Student: What is the target, and where does the binder sit?

Tutor: It is an SRPBCC family protein from Bacteroidota, possibly just one domain of it. The site is a largely hydrophobic helical surface, with charged residues at its edge and a loop alongside.

Student: The binder is a nanobody, numbered sequentially along its chain rather than by an antibody scheme.

The target sequence is: MAKKKINLYKKGKPMKKIRIPYNGKQVTAYRLRISSHIAMDVEKAWELVKTSALLEFITRGKVTFKPISGKFPTIWTQGSSVKTKMLLYGWLPFGGVHTLYFERIDDEQKILATKESDAICKVWNHTIFIETAEDKGILYTDEIIIYAGIWSKIVTLWAKQFYIYRQKRWRKLSAKANKSTV

The starting nanobody is: QVQLVESGGGLVQAGGSLRLSCAVSGRISAGSYLGWFRQAPGKEREFVATIFEVIPSILYADSVKGRFTISRDTAKNMVFLQMNSLKIEDTALYYCAVSNPSSSLPPDSLGLYGYWGQGTQVTVSS

Predicted structure:
């Protein structure tokens, strides 16, 4: 078996100003990259990340989803789109209708990538990388490119805390993986 | 590959309680739902409750909400249904089921579930 690469946490800036094309123009956007180690088997983590239940669990407390079609599909499929309203902190409507397009779900490389947008966040390109670590855990990375016009920096600062929270929820889940539930 | 064996059914008076157990053998995807369905004589199989394998994400049918509790013991690979305040209309053959990991159907949909047990009878008398 090939040795698992470990991509240690970077102590540098997780948030970087970048220029991206948008509607035929170059605009200022932000790239956010947050990684952490999660003590979970790589195949188990990959099975979970492909589910809507996982998304709802790791966002609970920060974002509540109200899918336009009533419920999310149980699993995400490459090439599909879902539409949802979002309530920040359970009560504050944000962005109108949020669209998630599942651009890439790569079982071999364990990469899941979406292109998302709403009325405030014009670009929200999110890529998840899951890599096996030598300690039988994973290195889990969220990489996000955000453009929200004049709101881009404020939205990205919120997003940084949001993705740190999501990864904390992932780690909480790994601690619960073998326990009974109510 | 996945095998399910229900137990704990029986005869009980209305207002009583009963606990169903489902022993699961074989590997279950971390993205699976484990559920209970029931079928009364002459009726179609209907959804009762479901729980996600590793996350406490639970859904109940309206007819049992507040009376039934689903739970999961991953160490023993078991699923339970605690049935309280039983009614005559709860009389049915109760099935344990595990979702098909390839399906995107909703968690309360019969079609999501690809693996089924043989069922355990619950009979509620007046």
């Amino acid at each position: 078996m090939a040795k698992k690469k470990i991509n240690l946490y970077k102590k540098g800036k997780p948030m970087k100003k970048i220029r991206i094309p948008y509607n035929g123009k170059q605009v200022t956007a932000y790239r956010l990259r947050i990684s952490s180690h999660i003590a979970m088997d790589v195949e188990k983590a990959w099975e979970l990340v492909k589910t809507s239940a996982l998304l709802e669990f790791i966002t609970r407390g920060k974002v509540t989803f109200k899918p336009i079609s009533g419920k999310f599909p149980t699993i995400w499929t490459q090439g599909s789109s879902v539409k949802t309203k979002m309530l920040l902190y359970g009560w504050l409507p944000f962005g109108g209708v949020h669209t998630l397009y599942f651009e890439r779900i790569d079982d071999e490389q364990k990469i899941l990538a979406t292109k998302e947008s709403d009325a405030i966040c014009k670009v929200w390109n999110h890529t998840i990388f899951i890599e096996t670590a030598e300690d039988k855990g994973i290195l889990y990375t969220d990489e996000i490119i955000i453009y929200a016009g004049i709101w881009s920096k404020i939205v990205t600062l919120w997003a940084k805390q949001f993705y740190i929270y999501r990864q904390k929820r992932w780690r909480k889940l790994s601690a619960k993986a073998n326990k009974s539930t109510v | 590959q996945v095998q399910l064996v229900e137990s704990g059914g029986g005869l009980v008076q209305a207002g009583g309680s009963l606990r169903l157990s489902c022993a699961v053998s074989g590997r279950i995807s971390a993205g699976s739902y484990l559920g209970w369905f029931r079928q009364a004589p002459g009726k179609e199989r209907e959804f009762v409750a479901t729980i996600f394998e590793v996350i406490p994400s639970i859904l109940y049918a309206d007819s049992v909400k507040g009376r039934f509790t689903i739970s999961r013991d991953t160490a023993k690979n078991m699923v339970f249904l605690q049935m309280n305040s039983l009614k005559i209309e709860d009389t049915a053959l109760y099935y344990c089921a595990v979702s098909n990991p390839s399906s995107s159907l909703p968690p309360d949909s019969l079609g999501l579930y690809g693996y089924w047990g043989q069922g355990t009878q619950v009979t509620v008398s007046s």

How are the variants judged?

Tutor: Each is compared with the baseline, the best design so far. All structures and effects come from computational prediction, and none is measured.

Student: What does S102P do in CDR3?

Tutor: The predicted effect is strongly negative. Binder Ser102 only grazes target Ile75, and proline keeps no lasting contact, although binder Ser29 gains a hydrogen bond to target Glu47. So small a lost contact hardly explains the result; proline may restrict the loop's backbone.

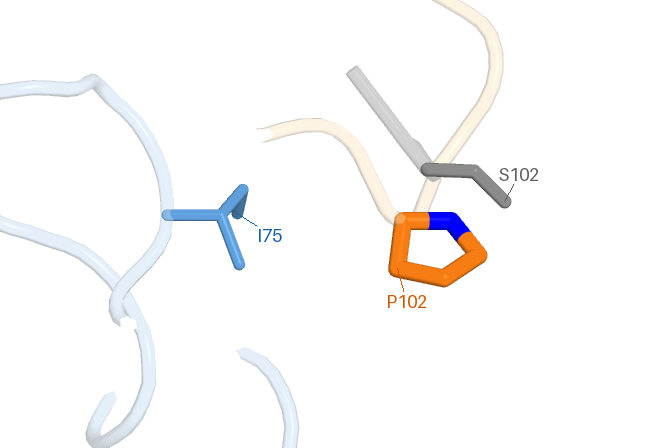
S102P is shown near target Ile75, with the old side chain gray, the new one orange and target residues blue. Each close-up shows one of several predicted models, with close polar atoms joined by dashes; the description keeps to bonds found in a majority of the models.

Student: And G31S+S104N, in CDR1 and CDR3?

Tutor: This pair is predicted to destabilize the complex. Binder Gly31 lightly touches target Glu47 and Thr51, whereas serine hydrogen-bonds to Glu47. Binder Asn104 bonds to the backbone of target Thr74 and Ile75, replacing Ser104's backbone-to-backbone bond with Thr74. The pose shifts, and binder Arg27 loses its salt bridge to Glu47. The new bonds apparently fail to compensate, though neither replacement can be singled out.

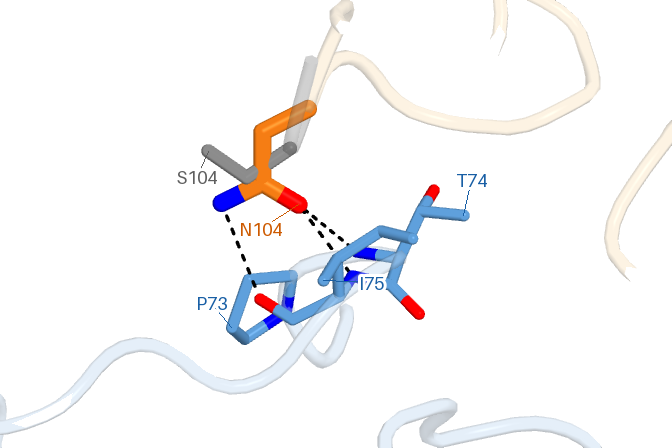
S104N is shown with target Pro73, Thr74 and Ile75.

Student: What about G31Y+L112T?

Tutor: Its predicted effect is negative. Binder Tyr31 lies against target Glu47 and Leu48, while CDR3 Thr112, like the leucine, just brushes target Thr74. The nanobody shifts and gains contacts through CDR2, but loses Arg27's salt bridge and Ala30's backbone hydrogen bond, both to target Glu47. The large ring may be pushing CDR1 out of place.

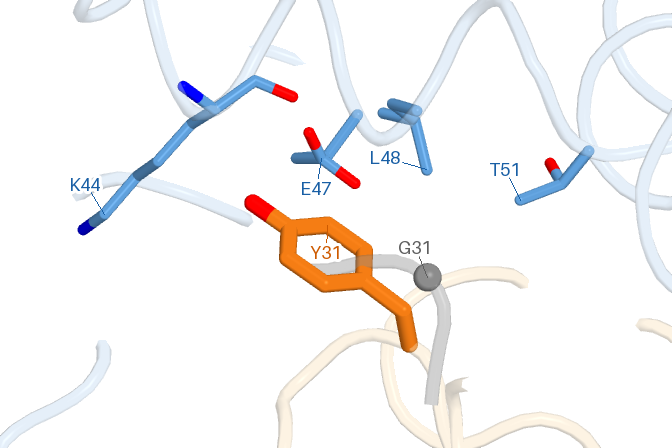
G31Y is shown with target Lys44, Glu47, Leu48 and Thr51.

Student: How does P56S+I58W fare in CDR2?

Tutor: It is predicted to destabilize the complex. Binder Pro56 skims target Phe57, and serine loses that touch. Neither isoleucine nor tryptophan at binder position 58 engages the target steadily. The contacts explain little, so the cause may be loop shape.

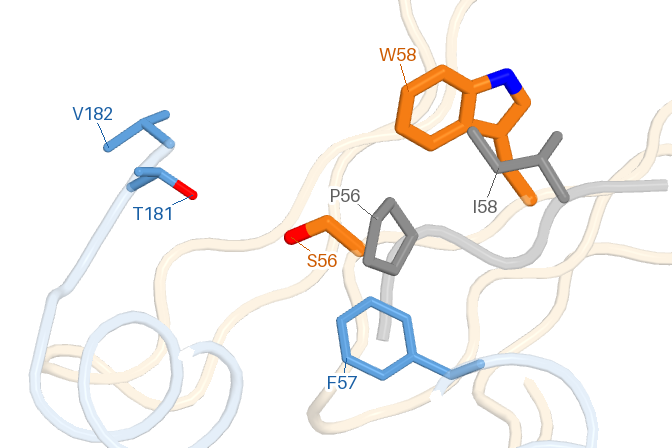
P56S+I58W is shown with target Phe57, Thr181 and Val182.

Student: What follows from I55L+L105T?

Tutor: The predicted effect is negative. Binder Ile55, in CDR2, nestles among target Ala53, Leu54, Phe57 and Leu173; leucine keeps these except Leu54. In CDR3, Thr105 retains Leu105's backbone hydrogen bond to target Thr74. A poorer hydrophobic fit at 55 is plausible, but the two replacements are not separated.

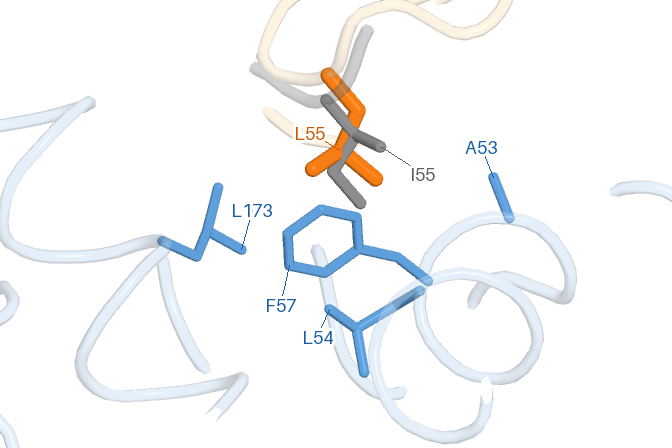
I55L is shown with target Ala53, Leu54, Phe57 and Leu173.

Student: And F52G+P56V, both in CDR2?

Tutor: The predicted effect is about neutral, so the baseline stays. Binder Phe52 rests on target Leu48, Thr51 and Ala53, and glycine gives all that up. Valine at 56 loses the faint touch on target Phe57. Meanwhile, binder Ile55 reaches target Leu48, perhaps offsetting the loss. The aromatic ring seems dispensable.

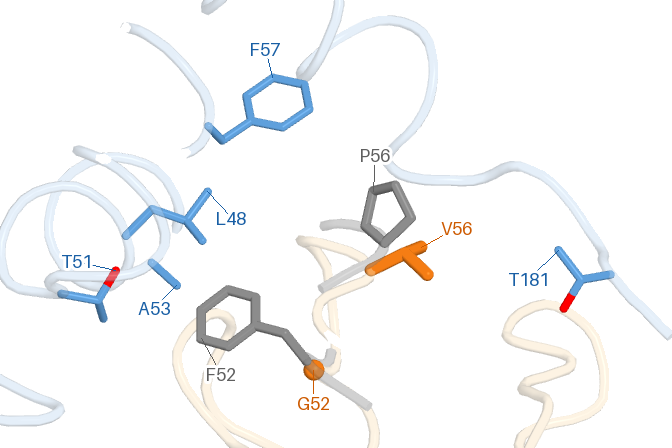
F52G+P56V is shown with target Leu48, Thr51, Ala53 and Phe57.

Student: What does G31N do alone?

Tutor: It is predicted to destabilize the complex. Binder Asn31 presses against target Glu47, which glycine only grazes. The pose shifts and Arg27's salt bridge to Glu47 disappears, despite added contacts with target Phe57 and Lys71. Serine and tyrosine come with the same loss, which suggests that side chains this large disturb CDR1.

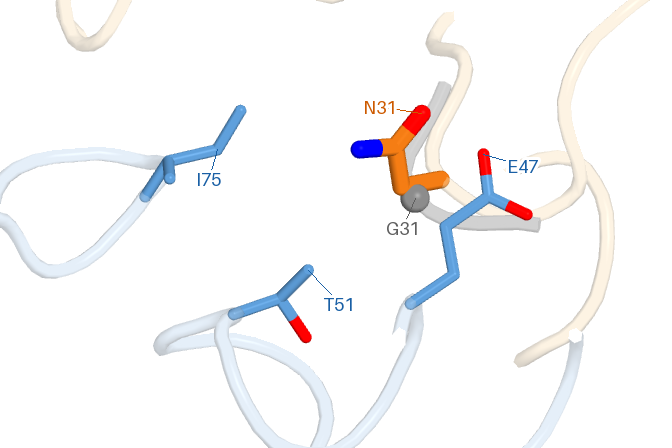
G31N is shown with target Glu47, Thr51 and Ile75.

Student: What about its neighbor, with A30R?

Tutor: The predicted effect is negative, and large. Binder Ala30 sits against target Lys44 and Leu48, its backbone bonded to Glu47. With arginine, the prediction finds no reliable placement for the nanobody, so new contacts cannot be read. A long, positive side chain may be ill suited beside a lysine and a leucine.

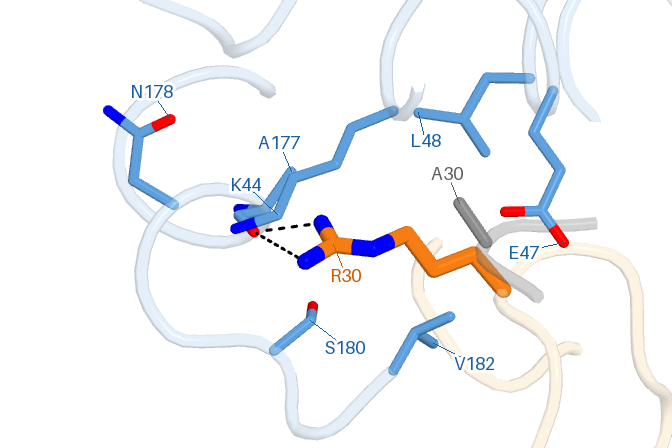
A30R is shown with nearby target residues, including Lys44, Glu47, Leu48 and Ala177.

Student: How does V54F compare, in CDR2?

Tutor: Predicted stability is essentially unchanged. Binder Val54 contacts target Leu48, and phenylalanine extends to Lys44 and Ala177 as well. There seems to be room for the ring, but covering more surface brings no clear gain.

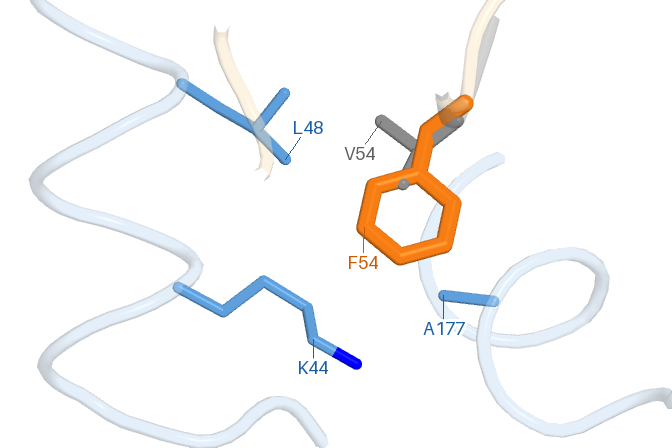
V54F is shown with target Lys44, Leu48 and Ala177.

Student: And A30I+P101N?

Tutor: This variant has no clear predicted effect. Binder Ile30 spreads across target Lys44, Glu47, Leu48, Ala177 and Ser180, but lacks alanine's backbone bond to Glu47. In CDR3, Asn101 grazes target Ile75 as proline does. The pose shifts and Arg27's salt bridge goes, so added packing may be balancing lost polar bonds.

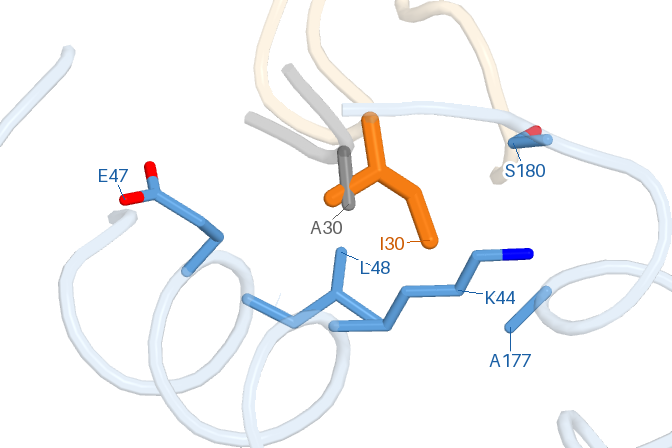
A30I is shown with target Lys44, Glu47, Leu48, Ala177 and Ser180.

Student: What does V54I do?

Tutor: It is predicted to stabilize the complex, and becomes the baseline. Where binder Val54 meets target Leu48, isoleucine reaches Lys44, Leu173 and Ala177. The binder's own framework Thr74 also settles against target Ser180. Isoleucine keeps valine's branching and adds a carbon, which may suit this nonpolar patch better than a flat ring; phenylalanine does not engage Leu173.

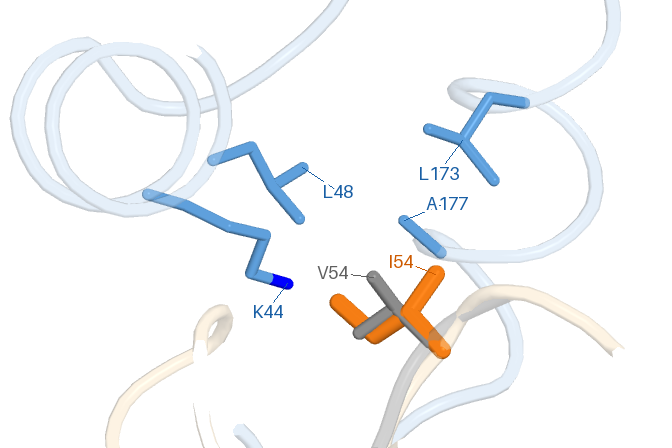
V54I is shown with target Lys44, Leu48, Leu173 and Ala177.

Student: With Ile54 in place, what about L112F?

Tutor: The predicted effect is negative. Binder Phe112 makes fuller contact with target Thr74 than leucine does, but binder Asp108 loses its salt bridge to target Lys71. The ring may rearrange CDR3 at that pairing's expense.

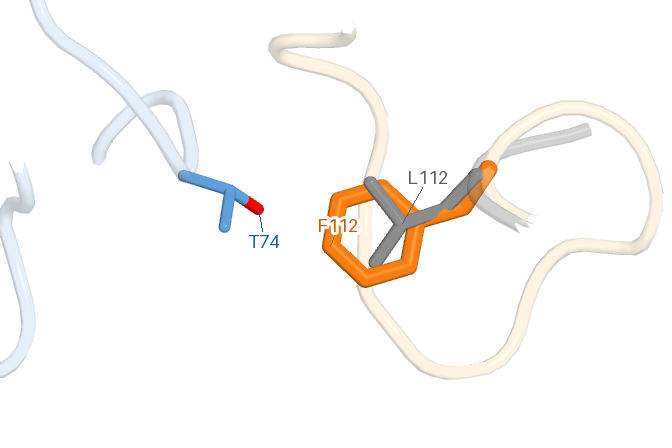
L112F is shown with target Thr74.

Student: And G31A+F52H?

Tutor: Here the predicted effect is positive, and both replacements join Ile54 in the baseline. Binder Ala31 keeps glycine's light touches on target Glu47 and Thr51 and adds one on Ile75. Binder His52 only skims target Leu48 and Ala53, where phenylalanine sits firmly. Binder Ile54 and Ile55 both gain target Leu48, and Ala30 closes on Glu47, though the framework's packing against target Ser180 is lost. Perhaps alanine is small enough to leave CDR1 seated while histidine makes room for the isoleucines, but neither is tested alone.

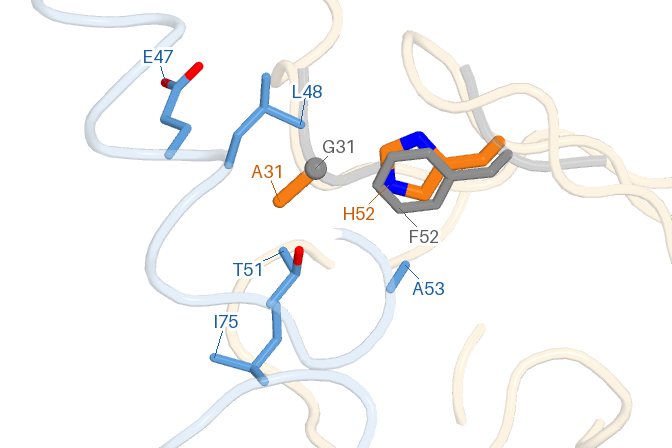
G31A+F52H is shown with target Glu47, Leu48, Thr51, Ala53 and Ile75.

Student: What happens with S103P, in CDR3?

Tutor: Proline here is predicted to destabilize the complex. It loses binder Ser103's slight contact with target Thr74 and Ile75. Next door, binder Ser104 trades its backbone bond with Thr74 for a bond to Ile75's backbone, and Arg27's salt bridge to target Glu47 breaks. As at 102, proline may force an unsuitable loop shape.

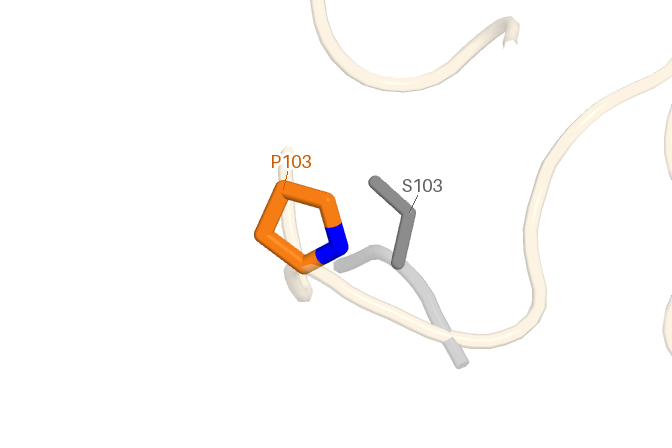
S103P is shown, with no target residue close enough to be drawn.

Student: What about Y33G, in CDR1?

Tutor: The predicted effect is negative. Binder Tyr33 leans on target Thr74, and glycine leaves nothing to do so. Binder Ser29 and Ala31 engage target Glu47, but Arg27's salt bridge is lost. The ring probably helps brace the nanobody against the target loop.

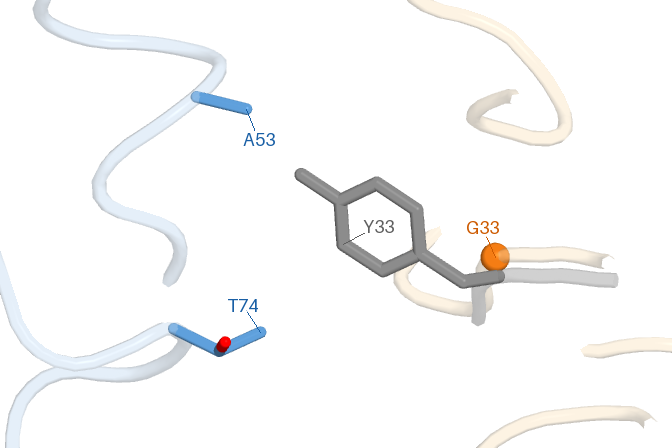
Y33G is shown with target Ala53 and Thr74.

Student: And I55M?

Tutor: It is predicted to destabilize the complex greatly. Binder Met55 meets the same target residues as isoleucine: Leu48, Ala53, Leu54, Phe57 and Leu173. The contacts therefore do not explain the drop. Flexible methionine may fit less snugly, and the leucine variant also fits a preference for isoleucine's shape.

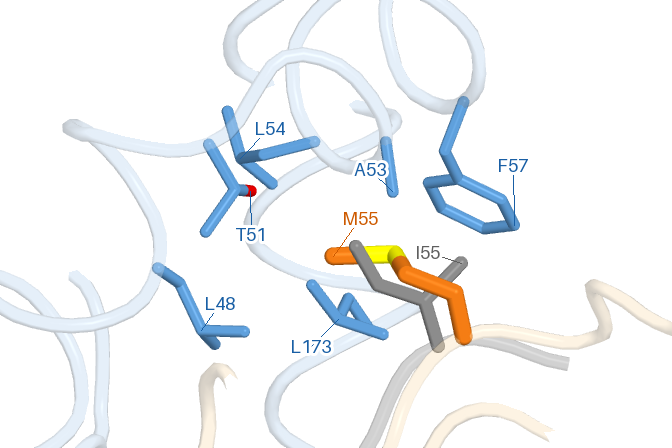
I55M is shown with target Leu48, Ala53, Leu54, Phe57 and Leu173.

Student: Which design is best overall?

Tutor: The one carrying G31A+F52H+V54I. Its predicted effect relative to the start is positive, and its interface is modelled with confidence.

Its sequence is: QVQLVESGGGLVQAGGSLRLSCAVSGRISAASYLGWFRQAPGKEREFVATIHEIIPSILYADSVKGRFTISRDTAKNMVFLQMNSLKIEDTALYYCAVSNPSSSLPPDSLGLYGYWGQGTQVTVSS

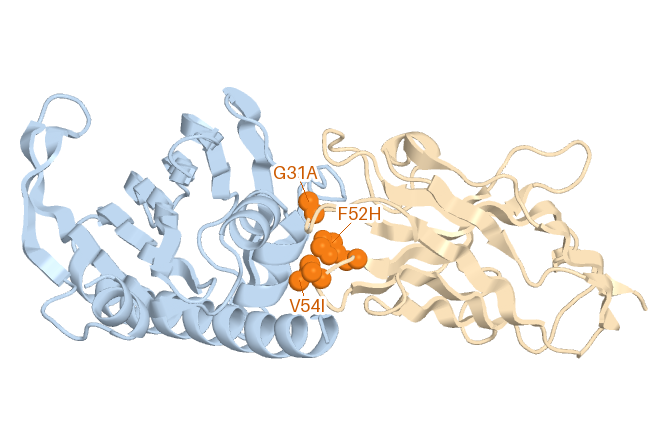
The final complex is shown with the target pale blue, the binder pale orange and the changed side chains as orange spheres.

Student: So what does this target want from a binder?

Tutor: The predictions favor branched hydrophobic side chains in CDR2: Ile54 against target Leu48, Leu173 and Ala177, and Ile55 against Leu48, Ala53, Leu54, Phe57 and Leu173. Binder position 52 need not pack tightly.

In CDR1, they favor glycine or alanine at 31, Ala30 with its backbone bonded to target Glu47, Arg27 paired with that glutamate, and Tyr33's ring on target Thr74. In CDR3, they favor keeping the backbone bonds from Ser104 and Leu105 to target Thr74, and Asp108's salt bridge to target Lys71.

On the binder, they argue against arginine at 30, anything larger than alanine at 31, glycine at 33, methionine at 55, proline at 102 or 103, and phenylalanine at 112. Extra contact seldom helps in these models when it shifts the pose or costs a salt bridge.